# Editing an antibody against eukaryotic translation initiation factor 5

The target is eukaryotic translation initiation factor 5 from *Adineta steineri*, possibly a single domain of it: MPKLLAKVEGTGNGIKTVIVNASAIAKALSRPTTYVTKFFGCELGAQVQMNAKDDRYIVNGSHDCEKLQNLLDAFIKRFVLCPNCDNPETRLVCLVL

The starting antibody Fv, numbered sequentially along each chain: VH: QVQLVQSGAEVKKPGSSVKVSCKASGGSISNFPISWVRQAPGQGLEWMGWIRLLLGLTNYAQKFQGRVIITADESSNTAYMELNSLKSEDTAVYYCAKSKLIVDEGFAISYTYVLDIWGQGTMVTVSS VL: DIVLTQTPLSLPVSLGDQASISCRSSQSLLNSNGNSNLHWYLQKPGQSPKLLIYKVSNRFSGVPDRFSGSGSGTDFTLKISRVEAEDLGVYFCSQSGTWGTYTFGAGTKLELK

Predicted starting complex, target first:
Amino acid sequence: MPKLLAKVEGTGNGIKTVIVNASAIAKALSRPTTYVTKFFGCELGAQVQMNAKDDRYIVNGSHDCEKLQNLLDAFIKRFVLCPNCDNPETRLVCLVL
Amino acid sequence: QVQLVQSGAEVKKPGSSVKVSCKASGGSISNFPISWVRQAPGQGLEWMGWIRLLLGLTNYAQKFQGRVIITADESSNTAYMELNSLKSEDTAVYYCAKSKLIVDEGFAISYTYVLDIWGQGTMVTVSS
Amino acid sequence: DIVLTQTPLSLPVSLGDQASISCRSSQSLLNSNGNSNLHWYLQKPGQSPKLLIYKVSNRFSGVPDRFSGSGSGTDFTLKISRVEAEDLGVYFCSQSGTWGTYTFGAGTKLELK
Repeated sequence: MPKLLAKVEGTGNGIKTVIVNASAIAKALSRPTTYVTKFFGCELGAQVQMNAKDDRYIVNGSHDCEKLQNLLDAFIKRFVLCPNCDNPETRLVCLVL
Repeated sequence: QVQLVQSGAEVKKPGSSVKVSCKASGGSISNFPISWVRQAPGQGLEWMGWIRLLLGLTNYAQKFQGRVIITADESSNTAYMELNSLKSEDTAVYYCAKSKLIVDEGFAISYTYVLDIWGQGTMVTVSS
Repeated sequence: DIVLTQTPLSLPVSLGDQASISCRSSQSLLNSNGNSNLHWYLQKPGQSPKLLIYKVSNRFSGVPDRFSGSGSGTDFTLKISRVEAEDLGVYFCSQSGTWGTYTFGAGTKLELK
């Protein structure tokens, strides 16, 4: 699976973090590209923007790659690698999407 | 309905630590973040930090970074706040509060949290 | 860091009065959808704070309709159309940020004349 690549863009109140390889990560996980971005928004209490046409997946605020990778690892452990989990949070994430 | 019940009042000496508990009922603490907020006598509210138990994620206000440790135990359905190196200025009522997710959909998706259910508060007095 | 400035700090009223409390943010609280993450809490004497209004104007469950919120960006107002005895206490505005961060105003004490 590819390592998460993120880039901080903008300044001041317009600072945002672009998940540069969101599509590659989603493909490796066999999950919709929007799931990881929505998960990040929910867990961080942050605004997200998603534009599939431009392949842009954005979480508002400055978030370093290490923090986002830790969140991604948690997503994988909980929602990808646990096939027996009928976890209410899995349902909640899907409902939010 | 979720309820939060906190441990009893404590009297501490400067330089010591305090650990306040916050037991939830009517819902699992793995399903919502818990915030800690304090209020010095006659003063306003001051957010200290929060925890999302299932991910082990914590975030602390800069003022408390290095002195506060927020933890939780799913098996006992209890969150904890430990404040170290106590000073007289730490005399306050300490609250835990449940976070409720608010989703605002439009051009973007905005996720934010409000503090919808509060514990009864724990008075911590720091005196020599 | 975001600073919330409440005015007045003390608001003496008679029962039945209209009350108005101001909250000003040092930075805009607008999100990309044109909404603001500004909330109001009431702490009655001897009690824990309780959520009153979220996202400027949305009354939380069980909050009477005599409470209303307005504003956008940096300037916000809480109004009580007719003050009742149960409304006395300290009102705090707050804003919610990323990573569960929270900021509170200093509070406005609504009290009897």

Every structure and binding outcome here comes from computation, and none from experiment.

## Heavy CDR3 and its neighbors

What happens when heavy tyrosine 113 goes to phenylalanine and light threonine 98 to alanine? The calculation strongly disfavors the pair, so the starting design remains the reference, the best design so far. There, heavy Tyr113 hydrogen-bonds to the backbone of target Cys42 and rests on Gly45, while light Thr98 lies against target Ala46. The variant has no reliable pose. Losing the tyrosine hydroxyl may matter, but this step cannot separate the edits.

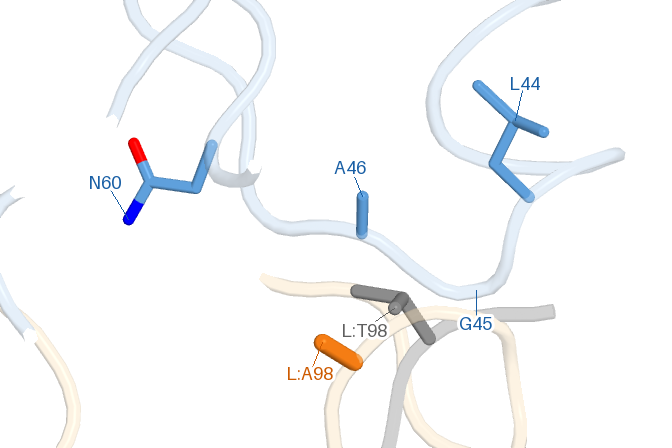
Light threonine 98 to alanine, with the old side chain gray, the new one orange, and target Leu44, Gly45, Ala46 and Asn60 blue. In every panel, a dashed line is a polar contact in that particular model; only those that persist from model to model count as bonds in the text.

How does heavy isoleucine 109 to tryptophan fare? By the model, this variant is far less likely to bind, and it is dropped. Heavy Ile109 nestles against target Lys38 and Val48, and its backbone hydrogen-bonds to that of Val48. With tryptophan, the antibody cannot be placed confidently, perhaps because the bulky ring keeps the backbones apart.

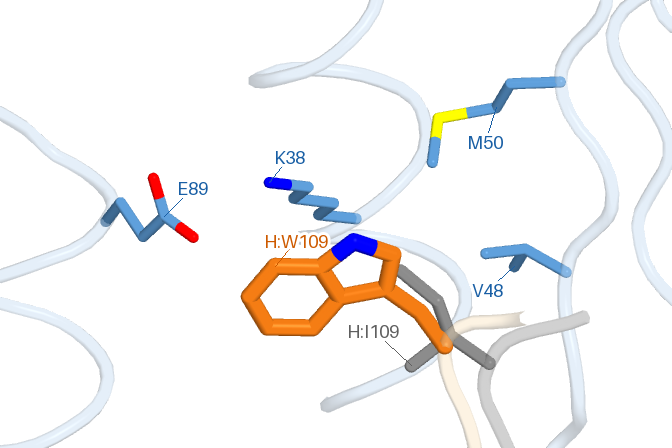
Heavy isoleucine 109 to tryptophan, beside target Lys38, Val48 and Met50.

What about heavy serine 30 to histidine with heavy leucine 55 to aspartate? Together they are predicted to be very damaging, and the reference stands. Heavy Ser30 has no consistent contact, but heavy Leu55 sits among target Phe39, Glu43, Ala74 and Arg78. A negative charge beside Glu43 could be repelled, though paired edits and an uncertain pose leave that an inference.

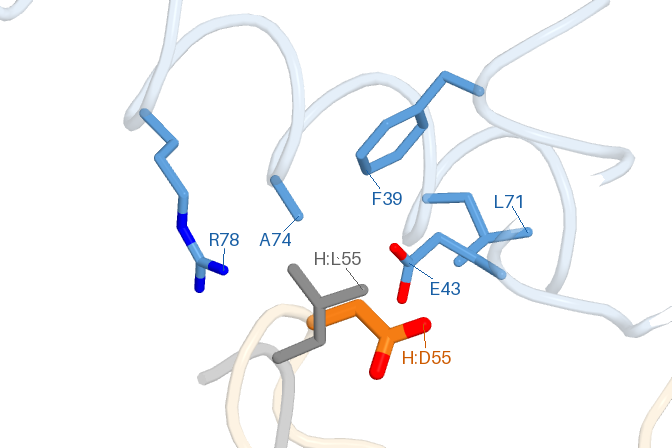
Heavy leucine 55 to aspartate, overlaid on the earlier pose near target Phe39, Glu43, Ala74 and Arg78.

What does heavy tyrosine 111 to valine do? It is strongly disfavored by the calculation and set aside. Heavy Tyr111 covers target Gly41, Cys42 and Gly45 and makes a backbone hydrogen bond with Ala46, whereas the valine variant has no dependable pose. Glycines leave the main chain exposed to a flat ring, and a short, branched side chain probably cannot cover that surface.

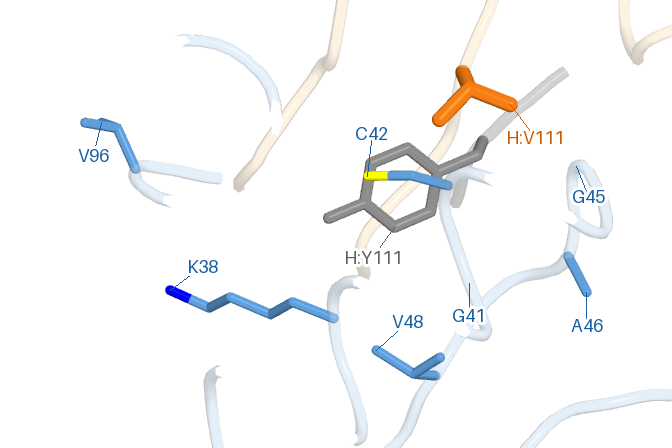
Heavy tyrosine 111 to valine, with target Gly41, Cys42, Gly45 and Ala46.

And heavy tyrosine 111 to histidine? Binding is again much less likely by the model, so tyrosine stays. No trustworthy pose emerges. Histidine offers a ring, but it may be too small or polar for the patch around target Gly41 and Gly45.

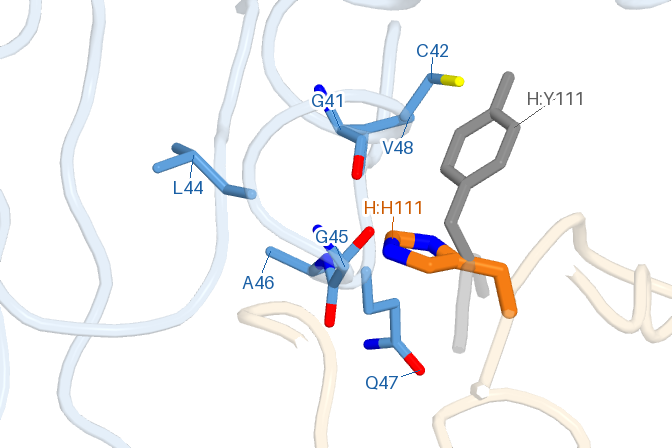
Heavy tyrosine 111 to histidine, overlaid on the earlier pose near target Gly41, Cys42 and Gly45.

What comes of heavy tyrosine 111 to phenylalanine plus light threonine 98 to alanine? The predicted damage is large, and neither edit is kept. Phenylalanine preserves the ring that covers target Gly41 and Gly45, yet the pose is uncertain. The missing hydroxyl could be responsible, as could trimming light Thr98 beside target Ala46, an edit shared with the first step.

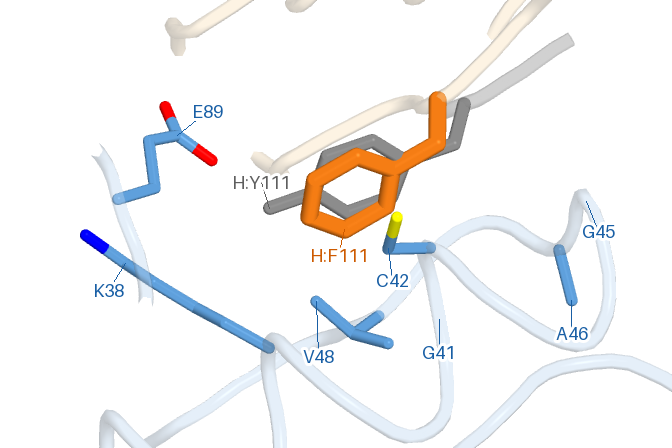
Heavy tyrosine 111 to phenylalanine, near target Lys38, Gly41, Cys42 and Gly45.

## Around target Glu43, Leu44 and Gln47

How does the design respond to heavy asparagine 31 to lysine, heavy arginine 52 to lysine and light tryptophan 99 to glutamine? The calculation heavily disfavors the set, leaving the reference unchanged. Heavy Asn31 has no regular partner, but heavy Arg52 forms a salt bridge with target Glu43, and light Trp99 leans on target Leu44 and Lys67. Lysine keeps arginine's charge with a different geometry, while glutamine gives up a broad aromatic face. Either might contribute, and there is no reliable pose to consult.

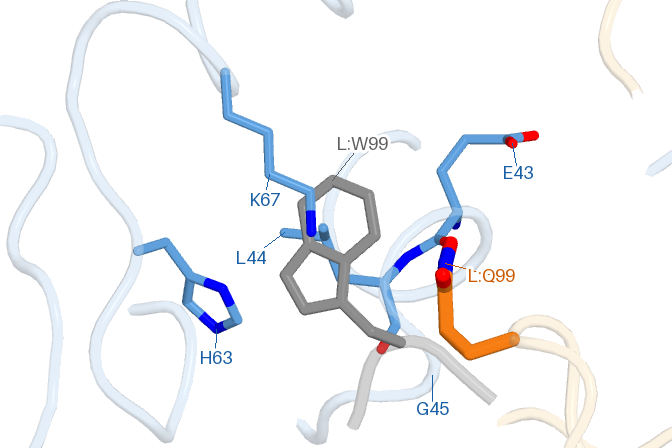
Light tryptophan 99 to glutamine, beside target Leu44, His63 and Lys67.

What does light serine 32 to leucine do? This edit is predicted to be advantageous, and the variant becomes the reference. Serine hydrogen-bonds to target Gln47 through both backbone and side chain. Leucine keeps the backbone bond and packs against target Gln47 and Gln49. Elsewhere, light Trp99 gains contact with target His63, and heavy Ala108 loses target Gln49. Glutamine has a nonpolar stem beneath its amide, and covering it may be worth more than serine's side-chain bond.

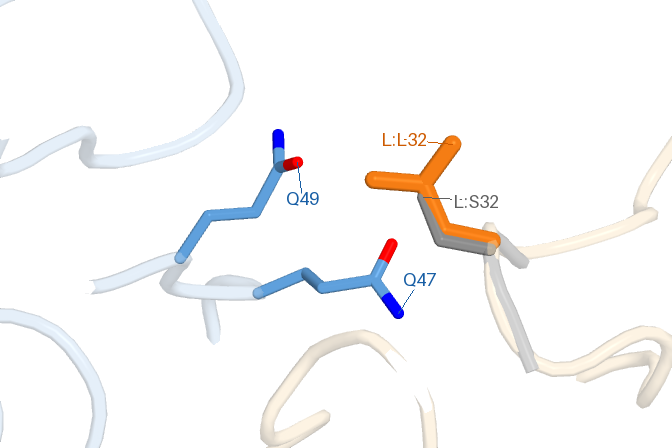
Light serine 32 to leucine, with target Gln47 and Gln49.

## Across heavy CDR3 and CDR2

What follows from heavy tyrosine 113 to threonine? The model finds binding far less likely, and the edit is discarded. Tyrosine reaches target Cys42 and Gly45, while threonine makes no lasting contact. The pose shifts: heavy Glu105 gains a salt bridge to target Lys38, but backbone bonds vanish between heavy Tyr111 and target Ala46, and between light Trp99 and target Leu44. Tyrosine's reach seems to help hold the loops in register.

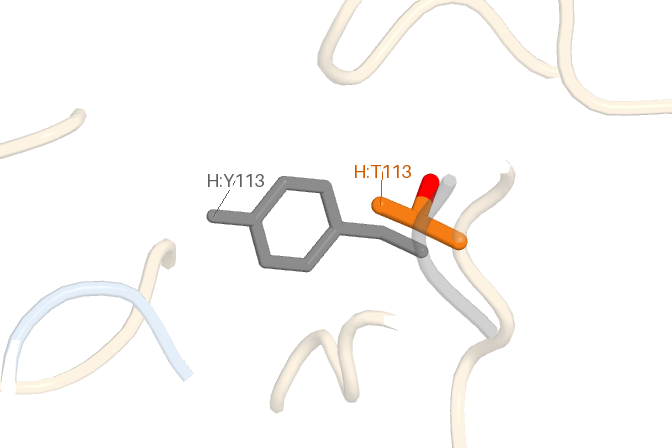
Heavy tyrosine 113 to threonine, with the old binder overlaid on the new pose and no target residue near enough to draw.

What about three heavy edits, leucine 57 to serine, leucine 101 to valine and alanine 108 to valine? They are strongly disfavored by the calculation and left behind. In the reference, heavy Leu57 has no stable contact, heavy Leu101 grazes target Cys42 and Leu95, and heavy Ala108 meets target Gln47. The variant cannot be placed reliably, and these modest contacts do not explain so large an effect.

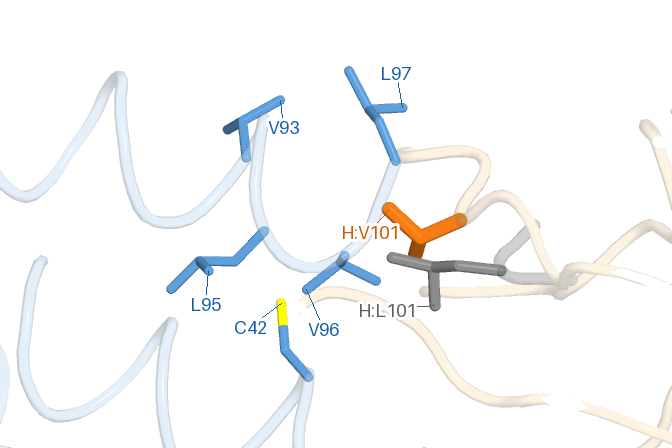
Heavy leucine 101 to valine, near target Cys42, Leu95 and Leu97.

How do heavy leucine 54 to tyrosine, heavy glutamate 105 to phenylalanine and light phenylalanine 60 to aspartate fare? The calculation favors them, and all three enter the reference. Heavy Leu54 touches only target Arg78, whereas tyrosine lies against Phe39, Glu43 and Arg78 and hydrogen-bonds to the charged pair. Neither other position has a steady contact before or after. Heavy Tyr111 also gains packing on target Ala46 and Val48, while heavy Ser110 loses target Gln47. The new tyrosine is a plausible contributor, but it is not tested alone.

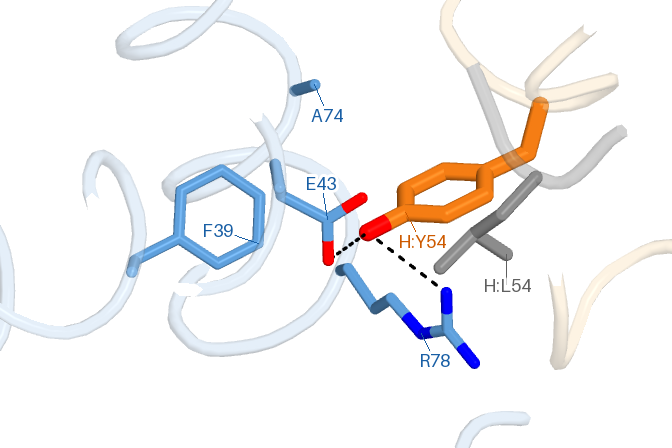
Heavy leucine 54 to tyrosine, among target Phe39, Glu43, Ala74 and Arg78.

What happens with heavy tyrosine 54 to asparagine and heavy leucine 55 to serine? By the model, this design is more likely to bind, and it takes over as the reference. Heavy Asn54 only skims target Glu43 and Arg78. Heavy Ser55 just brushes target Glu43, where leucine met Glu43, Leu71 and Ala74.

The gains appear elsewhere: heavy Trp50 meets target Leu44, heavy Leu57 reaches target Lys67, and light Thr98 hydrogen-bonds to target Asn60, though heavy Tyr111 loses target Val48. Local contacts do not explain the result. Smaller, neutral residues may let the neighboring loops settle more comfortably.

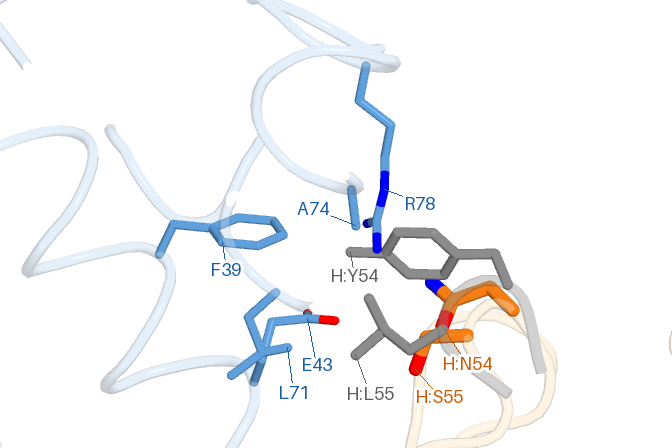
Heavy tyrosine 54 to asparagine and leucine 55 to serine, near target Phe39, Glu43, Leu71 and Arg78.

## Heavy CDR2 and light CDR1

What is the effect of heavy leucine 57 to histidine, heavy valine 103 to methionine and light leucine 32 to glutamine? This step is predicted to be severely damaging and is not carried forward. The antibody adopts a different pose. Heavy Leu57 lies against target Glu43, Leu44, Lys67 and Leu71, but histidine only grazes Cys82 and Cys85. Heavy position 103 trades target Leu97 for Tyr35, Phe75 and Phe79, and light position 32 loses its hold on target Gln47 and Gln49. Making both leucines polar may undermine the original fit, or methionine may encourage another.

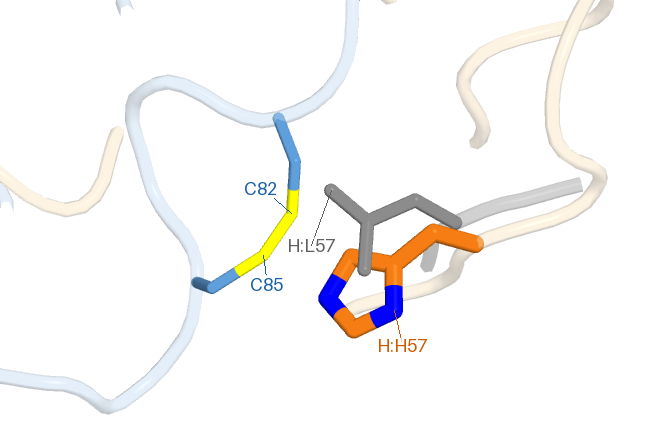
Heavy leucine 57 to histidine, with the old binder overlaid on the new pose near target Cys82 and Cys85.

What about heavy arginine 52 to tyrosine with light asparagine 31 to glycine? The calculation sharply disfavors the pair, so the reference holds. Heavy Arg52 engages target Glu43 through packing, a salt bridge and a hydrogen bond to its backbone, while light Asn31 scarcely reaches target Gln47. The new pose is uncertain. Losing the positive charge is a likely cause, although glycine could also loosen the light loop.

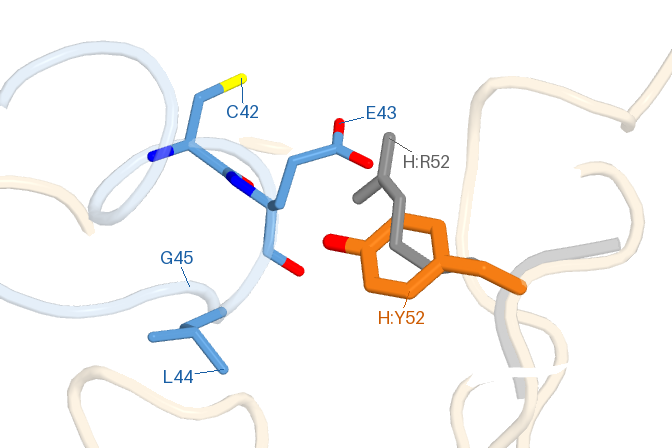
Heavy arginine 52 to tyrosine, overlaid on the earlier pose beside target Cys42, Glu43, Leu44 and Gly45.

How do heavy arginine 52 to tyrosine, heavy asparagine 54 to tyrosine and light glutamine 27 to isoleucine combine? They make binding far less likely by the model, and none is retained. Heavy Tyr52 touches target Glu43 without the salt bridge, and heavy Tyr54 spreads over target Phe39, Glu43, Arg78 and Phe79. Light Ile27 lacks glutamine's hydrogen bond to target Asn13, and light Thr98 loses its bonds to target Gln47 and Asn60. The added packing, and a new bond from heavy Ser55 to target Glu43, apparently cannot compensate.

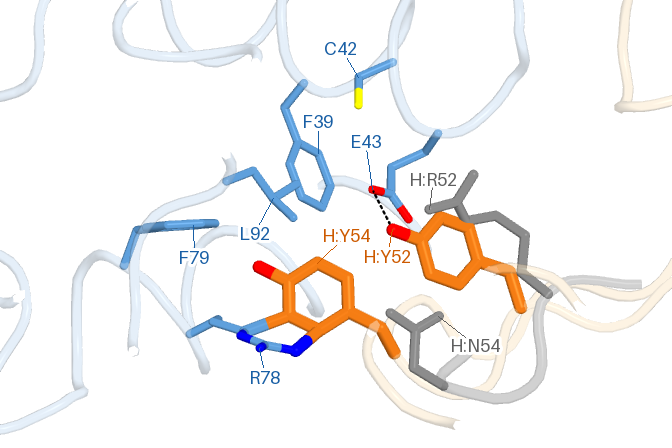
Heavy asparagine 54 to tyrosine and arginine 52 to tyrosine, with target Phe39, Glu43, Arg78 and Phe79.

## The interface as a whole

The best design carries light serine 32 to leucine and phenylalanine 60 to aspartate, plus heavy leucine 54 to asparagine, leucine 55 to serine and glutamate 105 to phenylalanine. The calculation strongly favors it over the start, and its predicted interface is confident.

Its sequence: VH: QVQLVQSGAEVKKPGSSVKVSCKASGGSISNFPISWVRQAPGQGLEWMGWIRLNSGLTNYAQKFQGRVIITADESSNTAYMELNSLKSEDTAVYYCAKSKLIVDFGFAISYTYVLDIWGQGTMVTVSS VL: DIVLTQTPLSLPVSLGDQASISCRSSQSLLNLNGNSNLHWYLQKPGQSPKLLIYKVSNRDSGVPDRFSGSGSGTDFTLKISRVEAEDLGVYFCSQSGTWGTYTFGAGTKLELK

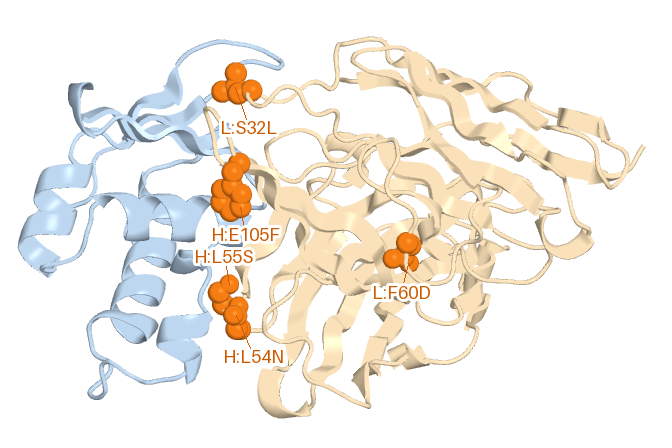
The final complex, with the target pale blue, the binder pale orange and side chains that differ from the start as orange spheres.

The predictions favor a heavy CDR3 with Tyr111 and Tyr113 over the target's Gly41, Cys42 and Gly45 patch, and aliphatic Ile109 against target Lys38 and Val48. They also favor nonpolar leucine at light 32, across target Gln47 and Gln49. Single edits support each preference.

Combined edits suggest, less firmly, keeping positive heavy Arg52 at target Glu43, hydrophobic heavy Leu57 near target Leu44 and Leu71, and hydrogen-bonding light Thr98 and aromatic light Trp99 near target Asn60. Small, neutral residues together suit heavy 54 and 55.

The model argues against tryptophan at heavy 109, smaller replacements for heavy Tyr111 or Tyr113, and possibly a negative charge at heavy 55. Extra contacts at one position are not reliably favored, so judge each edit across the whole interface.